# Side-chain swaps in a minibinder against a DUF4160 protein

The target is a DUF4160 domain-containing protein from Phascolarctobacterium.

Target sequence: MKLPKYFLDKIAGYYLYYTKHCVIECMHAHASDRKLTEGGSAKFFVLEDGSTIIQNRGVLNDREILKIQKFIKLHYLEMYEKWAKDSEKGFYGENK

Starting binder: MSEEEILAELRALREEMRRLLEAVSSGEIAEVRRASFRVLRQAKRLKRQAPGNAEVQRLADEIFDIFSQILRKLMQQ

In silico complex, binder last:
């Protein structure tokens, strides 16, 4: 099964994508370059204001993490449109 | 909630989302963004309560389409 990417291009050297089979999770983004293991990939939960909570940083350094978080902060509405087509869950913490 | 009550609420949410689409076109950005997320969240909650009702699914999908139009306007600023 192909993993749905939020964008065609890499951000800080990594694709941002989500998983459809984890429908119980709130909006999230994985960051991987296709060479990282699951444990080496980063994962972010996305909040309603575009800020993120790092669930797993994997092997990404602080500069890469910051670039991705800043990118998500700017583009989270476009990401949400793609996410919301595949999931009934919203932003992290939305139901509270 | 009965399916009839769900449909009535979805029709009201559709009208509210339509009003928000008009408001974003006139430049009311911050209020529209927050309200549109609230409306969409409620529409999805109602959609989940009646998964076998085709009219519920269609109304909720229509609300999402209107929401997508709002998002495109917000992203253009």

All structures and binding effects described here come from computation, and none has been measured.

## Round 1: K44R+R48K+F64E

K44R+R48K+F64E, placed in the starting design, shifts predicted binding unfavorably. On binder helix 2, Lys44 hydrogen-bonds to the backbone of target Ala84 and Ser87, and Arg48 rests against target Glu88. On helix 3, Phe64 covers target Ala84 and Lys85.

The variant yields no reliable bound arrangement, so its contacts are unknown. Replacing a packed ring with a charge may be costly, but the three effects cannot be separated. The starting design remains the parent, on which the next swaps are made.

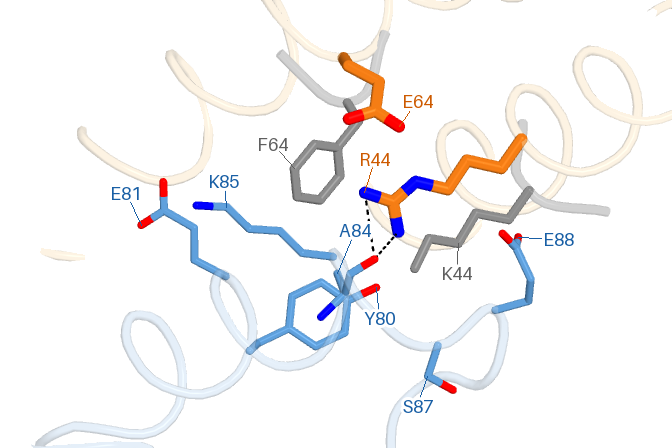
K44R and F64E near target Ala84, Lys85 and Ser87, with old side chains gray, new ones orange and target residues blue. Throughout, dashed lines are the polar contacts of just the one model drawn; a bond that most other predictions lack is treated as absent in the text.

## Round 2: F37M+R41F+R72G

After F37M+R41F+R72G, the modelled interface is plausibly less stable. The parent's Phe37 sits among target Glu48, Leu77, Tyr80 and Phe91, while its Arg41 and Arg72 form salt bridges with target Glu94 and Glu81, respectively. The variant cannot be placed with confidence and is dropped. Losing the ring, either charge pair or some combination could be responsible.

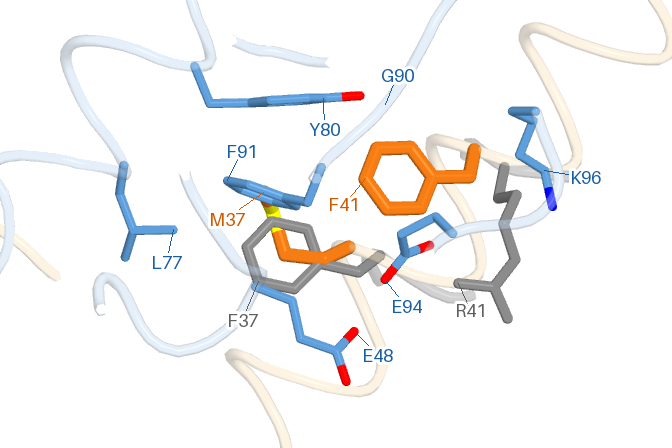
F37M and R41F with target Leu77, Tyr80, Phe91 and Glu94.

## Round 3: R33W

R33W gives a worse predicted binder. Arg33, on binder helix 2, only grazes target Tyr76 and Leu77. Tryptophan offers more nonpolar surface, yet no dependable complex emerges, perhaps because its rigid ring fits poorly here. The parent keeps Arg33.

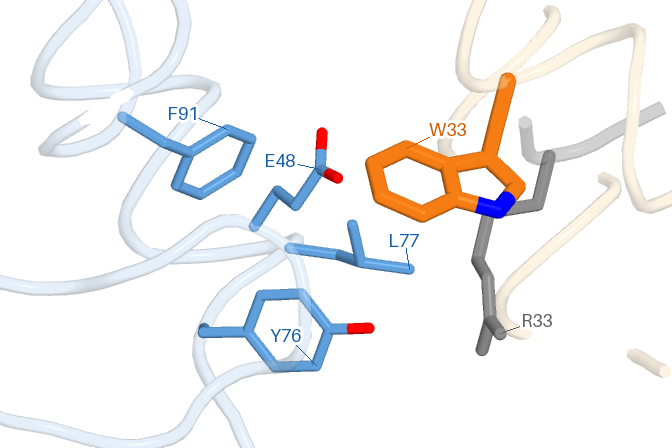
R33W beside target Tyr76 and Leu77.

## Round 4: E4A

The E4A variant is predicted to bind about equally well. Neither glutamate nor alanine makes lasting contact with the target from this spot on binder helix 1, which probably explains the indifference. The swap is not kept.

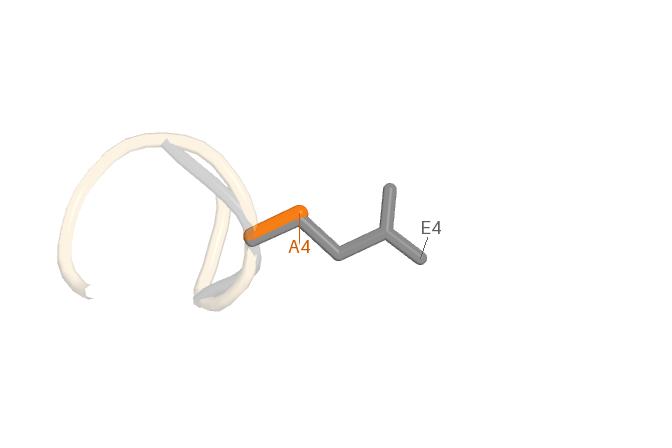
E4A, with the old binder overlaid on the new pose and no target residue near enough to draw.

## Round 5: R33E+Q42E+A43S

Placing R33E+Q42E+A43S in the parent shifts computed binding favorably. Where binder Arg33 made only glancing contact, Glu33 hydrogen-bonds to target Tyr76 and lies against target Leu77. A carboxylate is a good acceptor for a tyrosine hydroxyl, a role that neither arginine nor tryptophan can fill.

Binder positions 42 and 43 have no steady hold on the target before or after. That makes Glu33 the likeliest contributor, although its effect is not isolated. All three swaps enter the new parent.

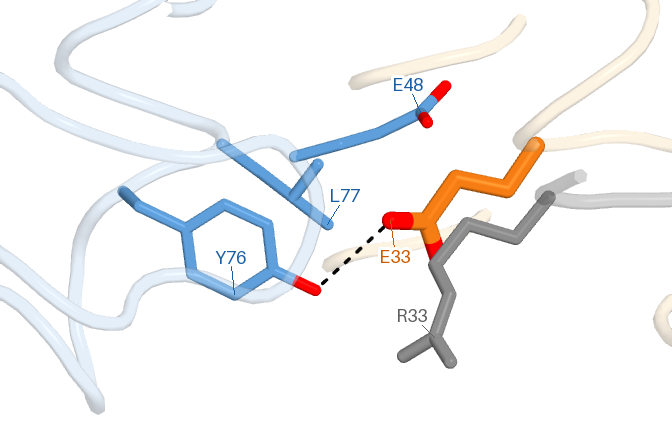
R33E with target Glu48, Tyr76 and Leu77.

## Round 6: F37W

With F37W, the interface is predicted to be far less stable. Binder Phe37 already nestles among target Glu48, Leu77, Tyr80 and Phe91, and the tryptophan variant finds no convincing position on the target. The site may lack room for a larger ring, so Phe37 stays.

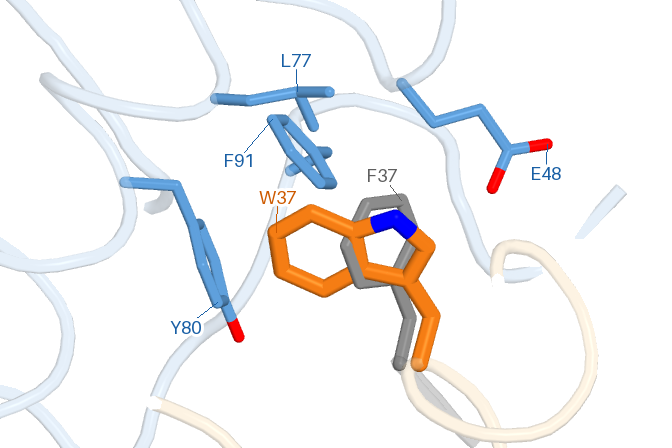
F37W among target Glu48, Leu77, Tyr80 and Phe91.

## Round 7: F67Y

F67Y makes a much worse binder in the prediction. Phe67, on binder helix 3, leans on target Tyr80. Tyrosine adds only a hydroxyl, which might crowd its neighbors or be buried without a hydrogen-bond partner. The modelled complex is too uncertain to tell, and the swap is discarded.

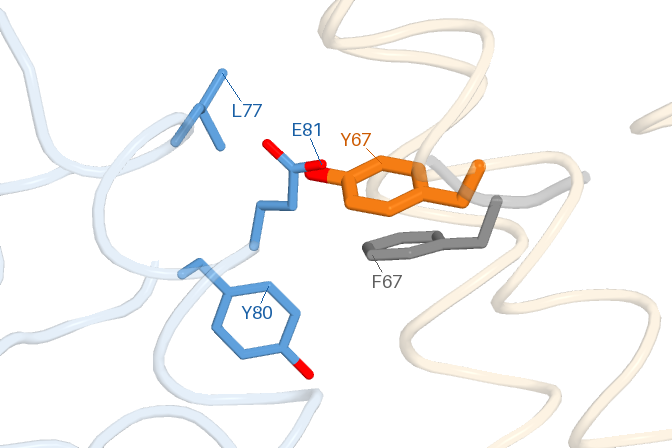
F67Y near target Leu77, Tyr80 and Glu81.

## Round 8: S68E

The S68E variant is expected to bind far worse. Binder Ser68 hydrogen-bonds to target Glu81, whereas a charged glutamate cannot donate that bond and would bring two negative groups together. Repulsion is a reasonable inference, though there is no trustworthy variant complex to show it. The parent is unchanged.

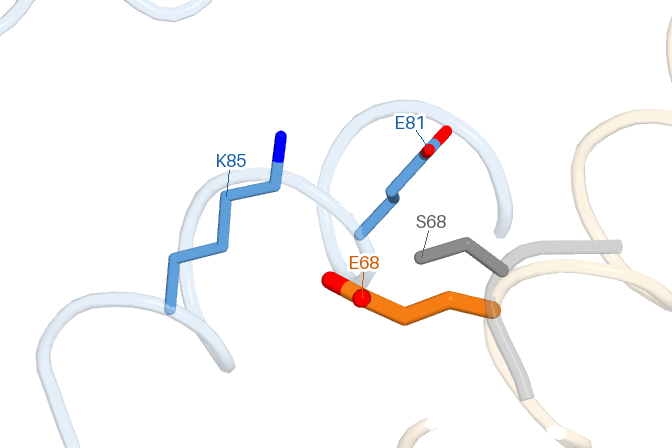
S68E beside target Glu81 and Lys85.

## Round 9: F67L

F67L, introduced into the parent, brings a large favorable shift in predicted binding. Binder Leu67 only brushes target Tyr80, which Phe67 packed against, but binder Leu40 regains the packing on that tyrosine that it had in the starting design.

A smaller nonpolar side chain may let the helices settle better around Tyr80, which also fits the result with the bulkier F67Y. A residue can thus touch the target less while the design as a whole improves. This variant becomes the parent.

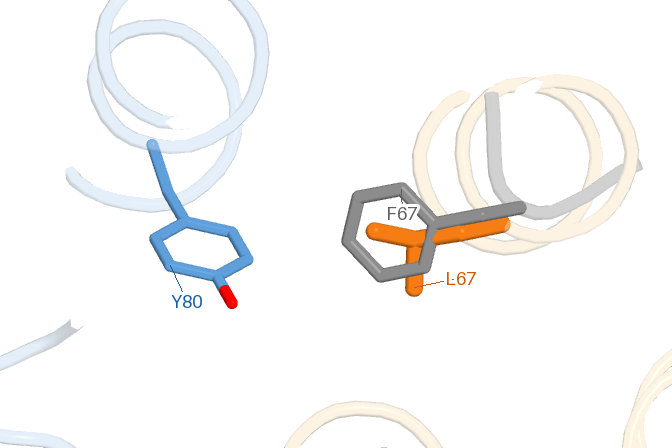
F67L next to target Tyr80.

## Round 10: R34H+R41Q+L71Y

The modelled interface after R34H+R41Q+L71Y is plausibly much less stable. In the parent, Arg34 skims target Glu48, Arg41 pairs with target Glu94, and Leu71 lies against target Glu81. The variant has no well-defined placement and is set aside. Tyrosine might be too bulky at binder position 71, but this round cannot assign blame to any one swap.

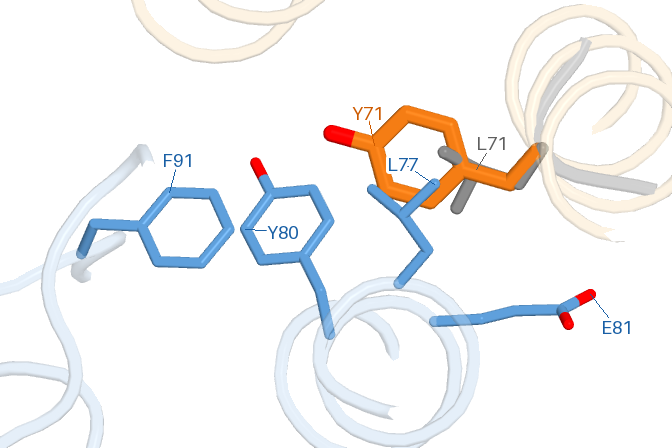
L71Y overlaid on the parent's pose, with target Leu77, Tyr80, Glu81 and Phe91.

## Round 11: F37I

F37I yields a far worse predicted binder. Binder Ile37 still meets target Tyr80 and Phe91 but loses the ring's contacts with target Glu48 and Leu77. The shorter, branched side chain apparently cannot span the patch. Together with F37W, this suggests that shape matters here beyond hydrophobicity alone. Phe37 is retained.

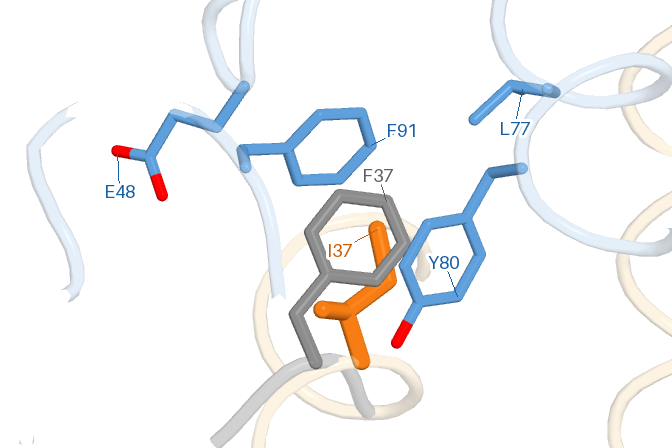
F37I with target Glu48, Leu77, Tyr80 and Phe91.

## Round 12: R41Q

The R41Q variant is predicted to bind better. Binder position 41 gives up its packing and salt bridge with target Glu94, and the glutamine hydrogen-bonds to the backbone of target Glu88. Meanwhile, binder Arg38 gains salt bridges to target Glu48 and Glu94, and binder Arg34 settles against Glu48.

The rearranged contacts seem to more than repay the lost charge pair, and the variant becomes the parent. R41Q was also part of round 10, so a losing combination can conceal a useful swap.

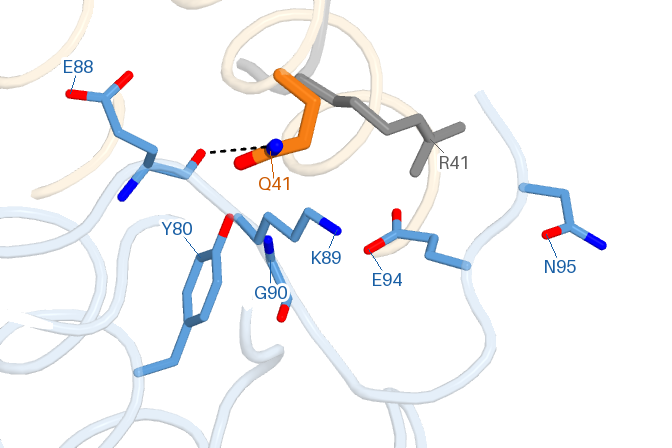
R41Q near target Glu88, Lys89, Gly90 and Glu94.

## Round 13: Q76A

Q76A, placed in the parent, leaves predicted binding about where it was. Neither side chain engages the target consistently from the end of binder helix 3. Binder Arg48 picks up packing against target Glu88 without evident benefit, and Gln76 stays.

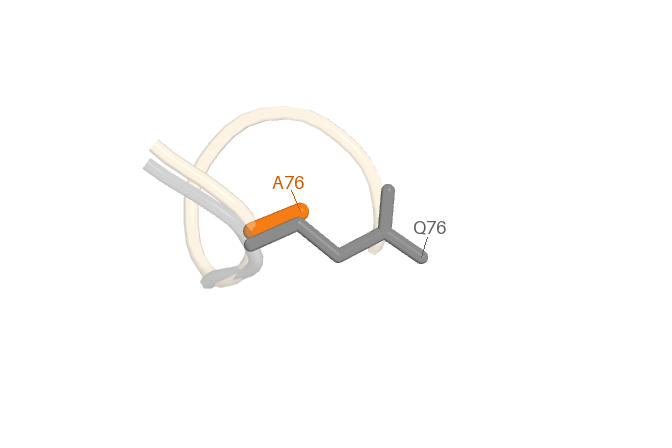
Q76A, with no target residue close enough to show.

## Round 14: A30E

After A30E, the computed interface is plausibly as stable as before. Position 30 lies on binder helix 2 but makes no persistent target contact as alanine or glutamate, so the added charge probably has little to act on. The swap is not carried forward.

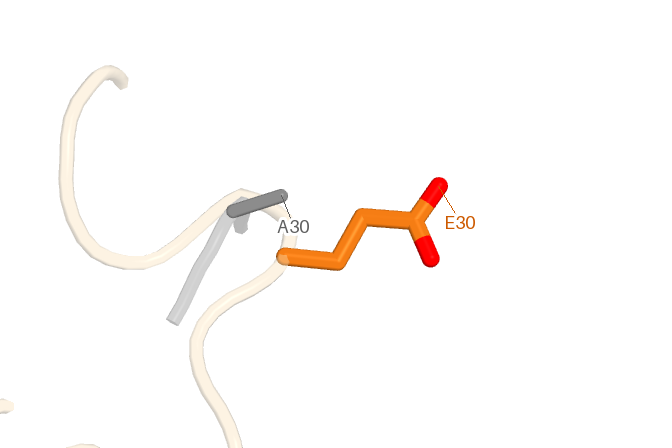
A30E, with no target residue within drawing range.

## Round 15: S26R+Q41R+F64L

S26R+Q41R+F64L produces a much worse predicted binder. The parent's Ser26 has no regular target partner, its Gln41 bonds to the backbone of target Glu88, and its Phe64 covers target Ala84 and Lys85. The variant's contacts cannot be read reliably. Undoing the helpful R41Q probably contributes, and losing the ring may too. The parent stands.

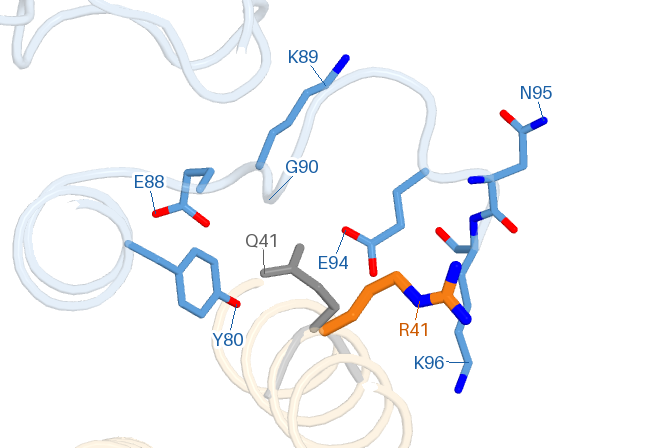
Q41R superimposed on the parent's pose, near target Glu88, Glu94 and Lys96.

## Round 16: L40N

The L40N variant is expected to bind worse. Binder Asn40 hydrogen-bonds to target Tyr80 in place of leucine's packing. Elsewhere, binder Arg48 gains contact with target Glu88, but binder Arg38 loses its salt bridge to target Glu94. An amide must shed water to enter an interface, so the new bond may not repay the lost nonpolar contact. Leu40 is kept.

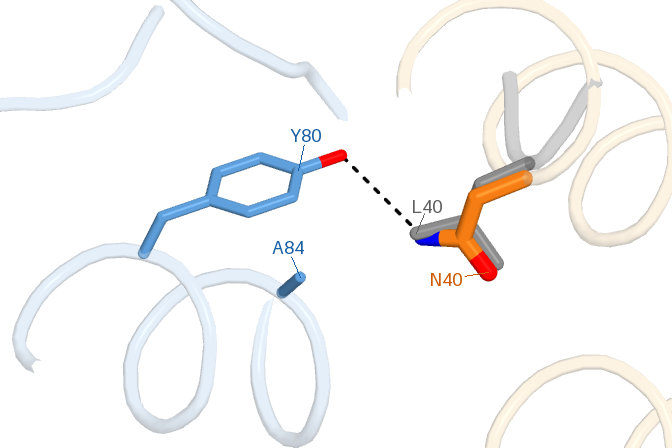
L40N beside target Tyr80 and Ala84.

## Round 17: L7I+R19Q+F64L

Adding L7I+R19Q+F64L to the parent shifts predicted binding very unfavorably. Of the original binder residues, only Phe64 steadily touches the target, at Ala84 and Lys85. The variant gives no credible complex and is dropped. Every variant lacking Phe64 fares worse, hinting that its broad ring matters, but it is never changed alone, and the two helix 1 swaps could affect the binder's fold.

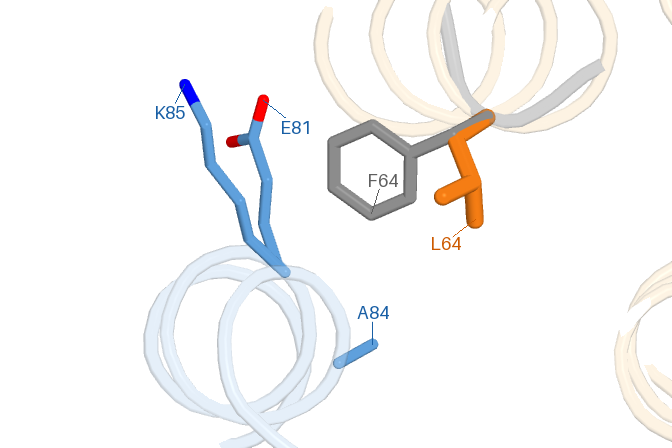
F64L laid onto the parent's pose, with target Glu81, Ala84 and Lys85.

## What the target wants from a binder

The best design is the one from round 12. It carries R33E+R41Q+Q42E+A43S+F67L, has a confidently modelled interface, and is predicted to bind far better than the start.

Final binder: MSEEEILAELRALREEMRRLLEAVSSGEIAEVERASFRVLQESKRLKRQAPGNAEVQRLADEIFDILSQILRKLMQQ

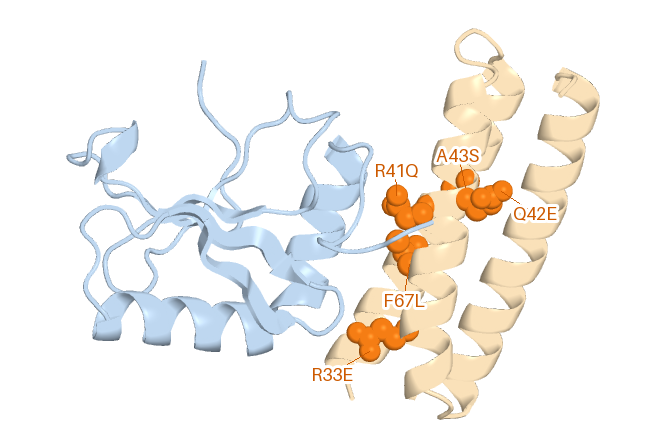
The final complex, with the target pale blue, the binder pale orange and side chains that differ from the start as orange spheres.

The predictions favor a closely fitted nonpolar center on binder helices 2 and 3. Phe37 spans target Glu48, Leu77, Tyr80 and Phe91, while leucines at binder positions 40 and 67 suit the space around Tyr80. Binder Phe64 covers target Ala84 and Lys85, and binder Leu71, Leu74 and Met75 line target Leu77, Glu78 and Glu81, though none of these four binder residues is tested alone.

Around this center, the favored design matches polar groups to a largely acidic surface. Binder Glu33 hydrogen-bonds to target Tyr76 and binder Ser68 to target Glu81, while binder Gln41 and Lys44 reach the target backbone. Binder arginines 34, 38, 48 and 72 supply salt bridges to the target's glutamates, although neutral glutamine does better than arginine at position 41.

The predictions argue against tryptophan at binder position 33, reshaping Phe37, an aromatic ring at 67, a polar replacement such as asparagine at 40, and an acid at 68 facing target Glu81. Overall, they favor side chains that fit their neighbors over those that simply add bulk.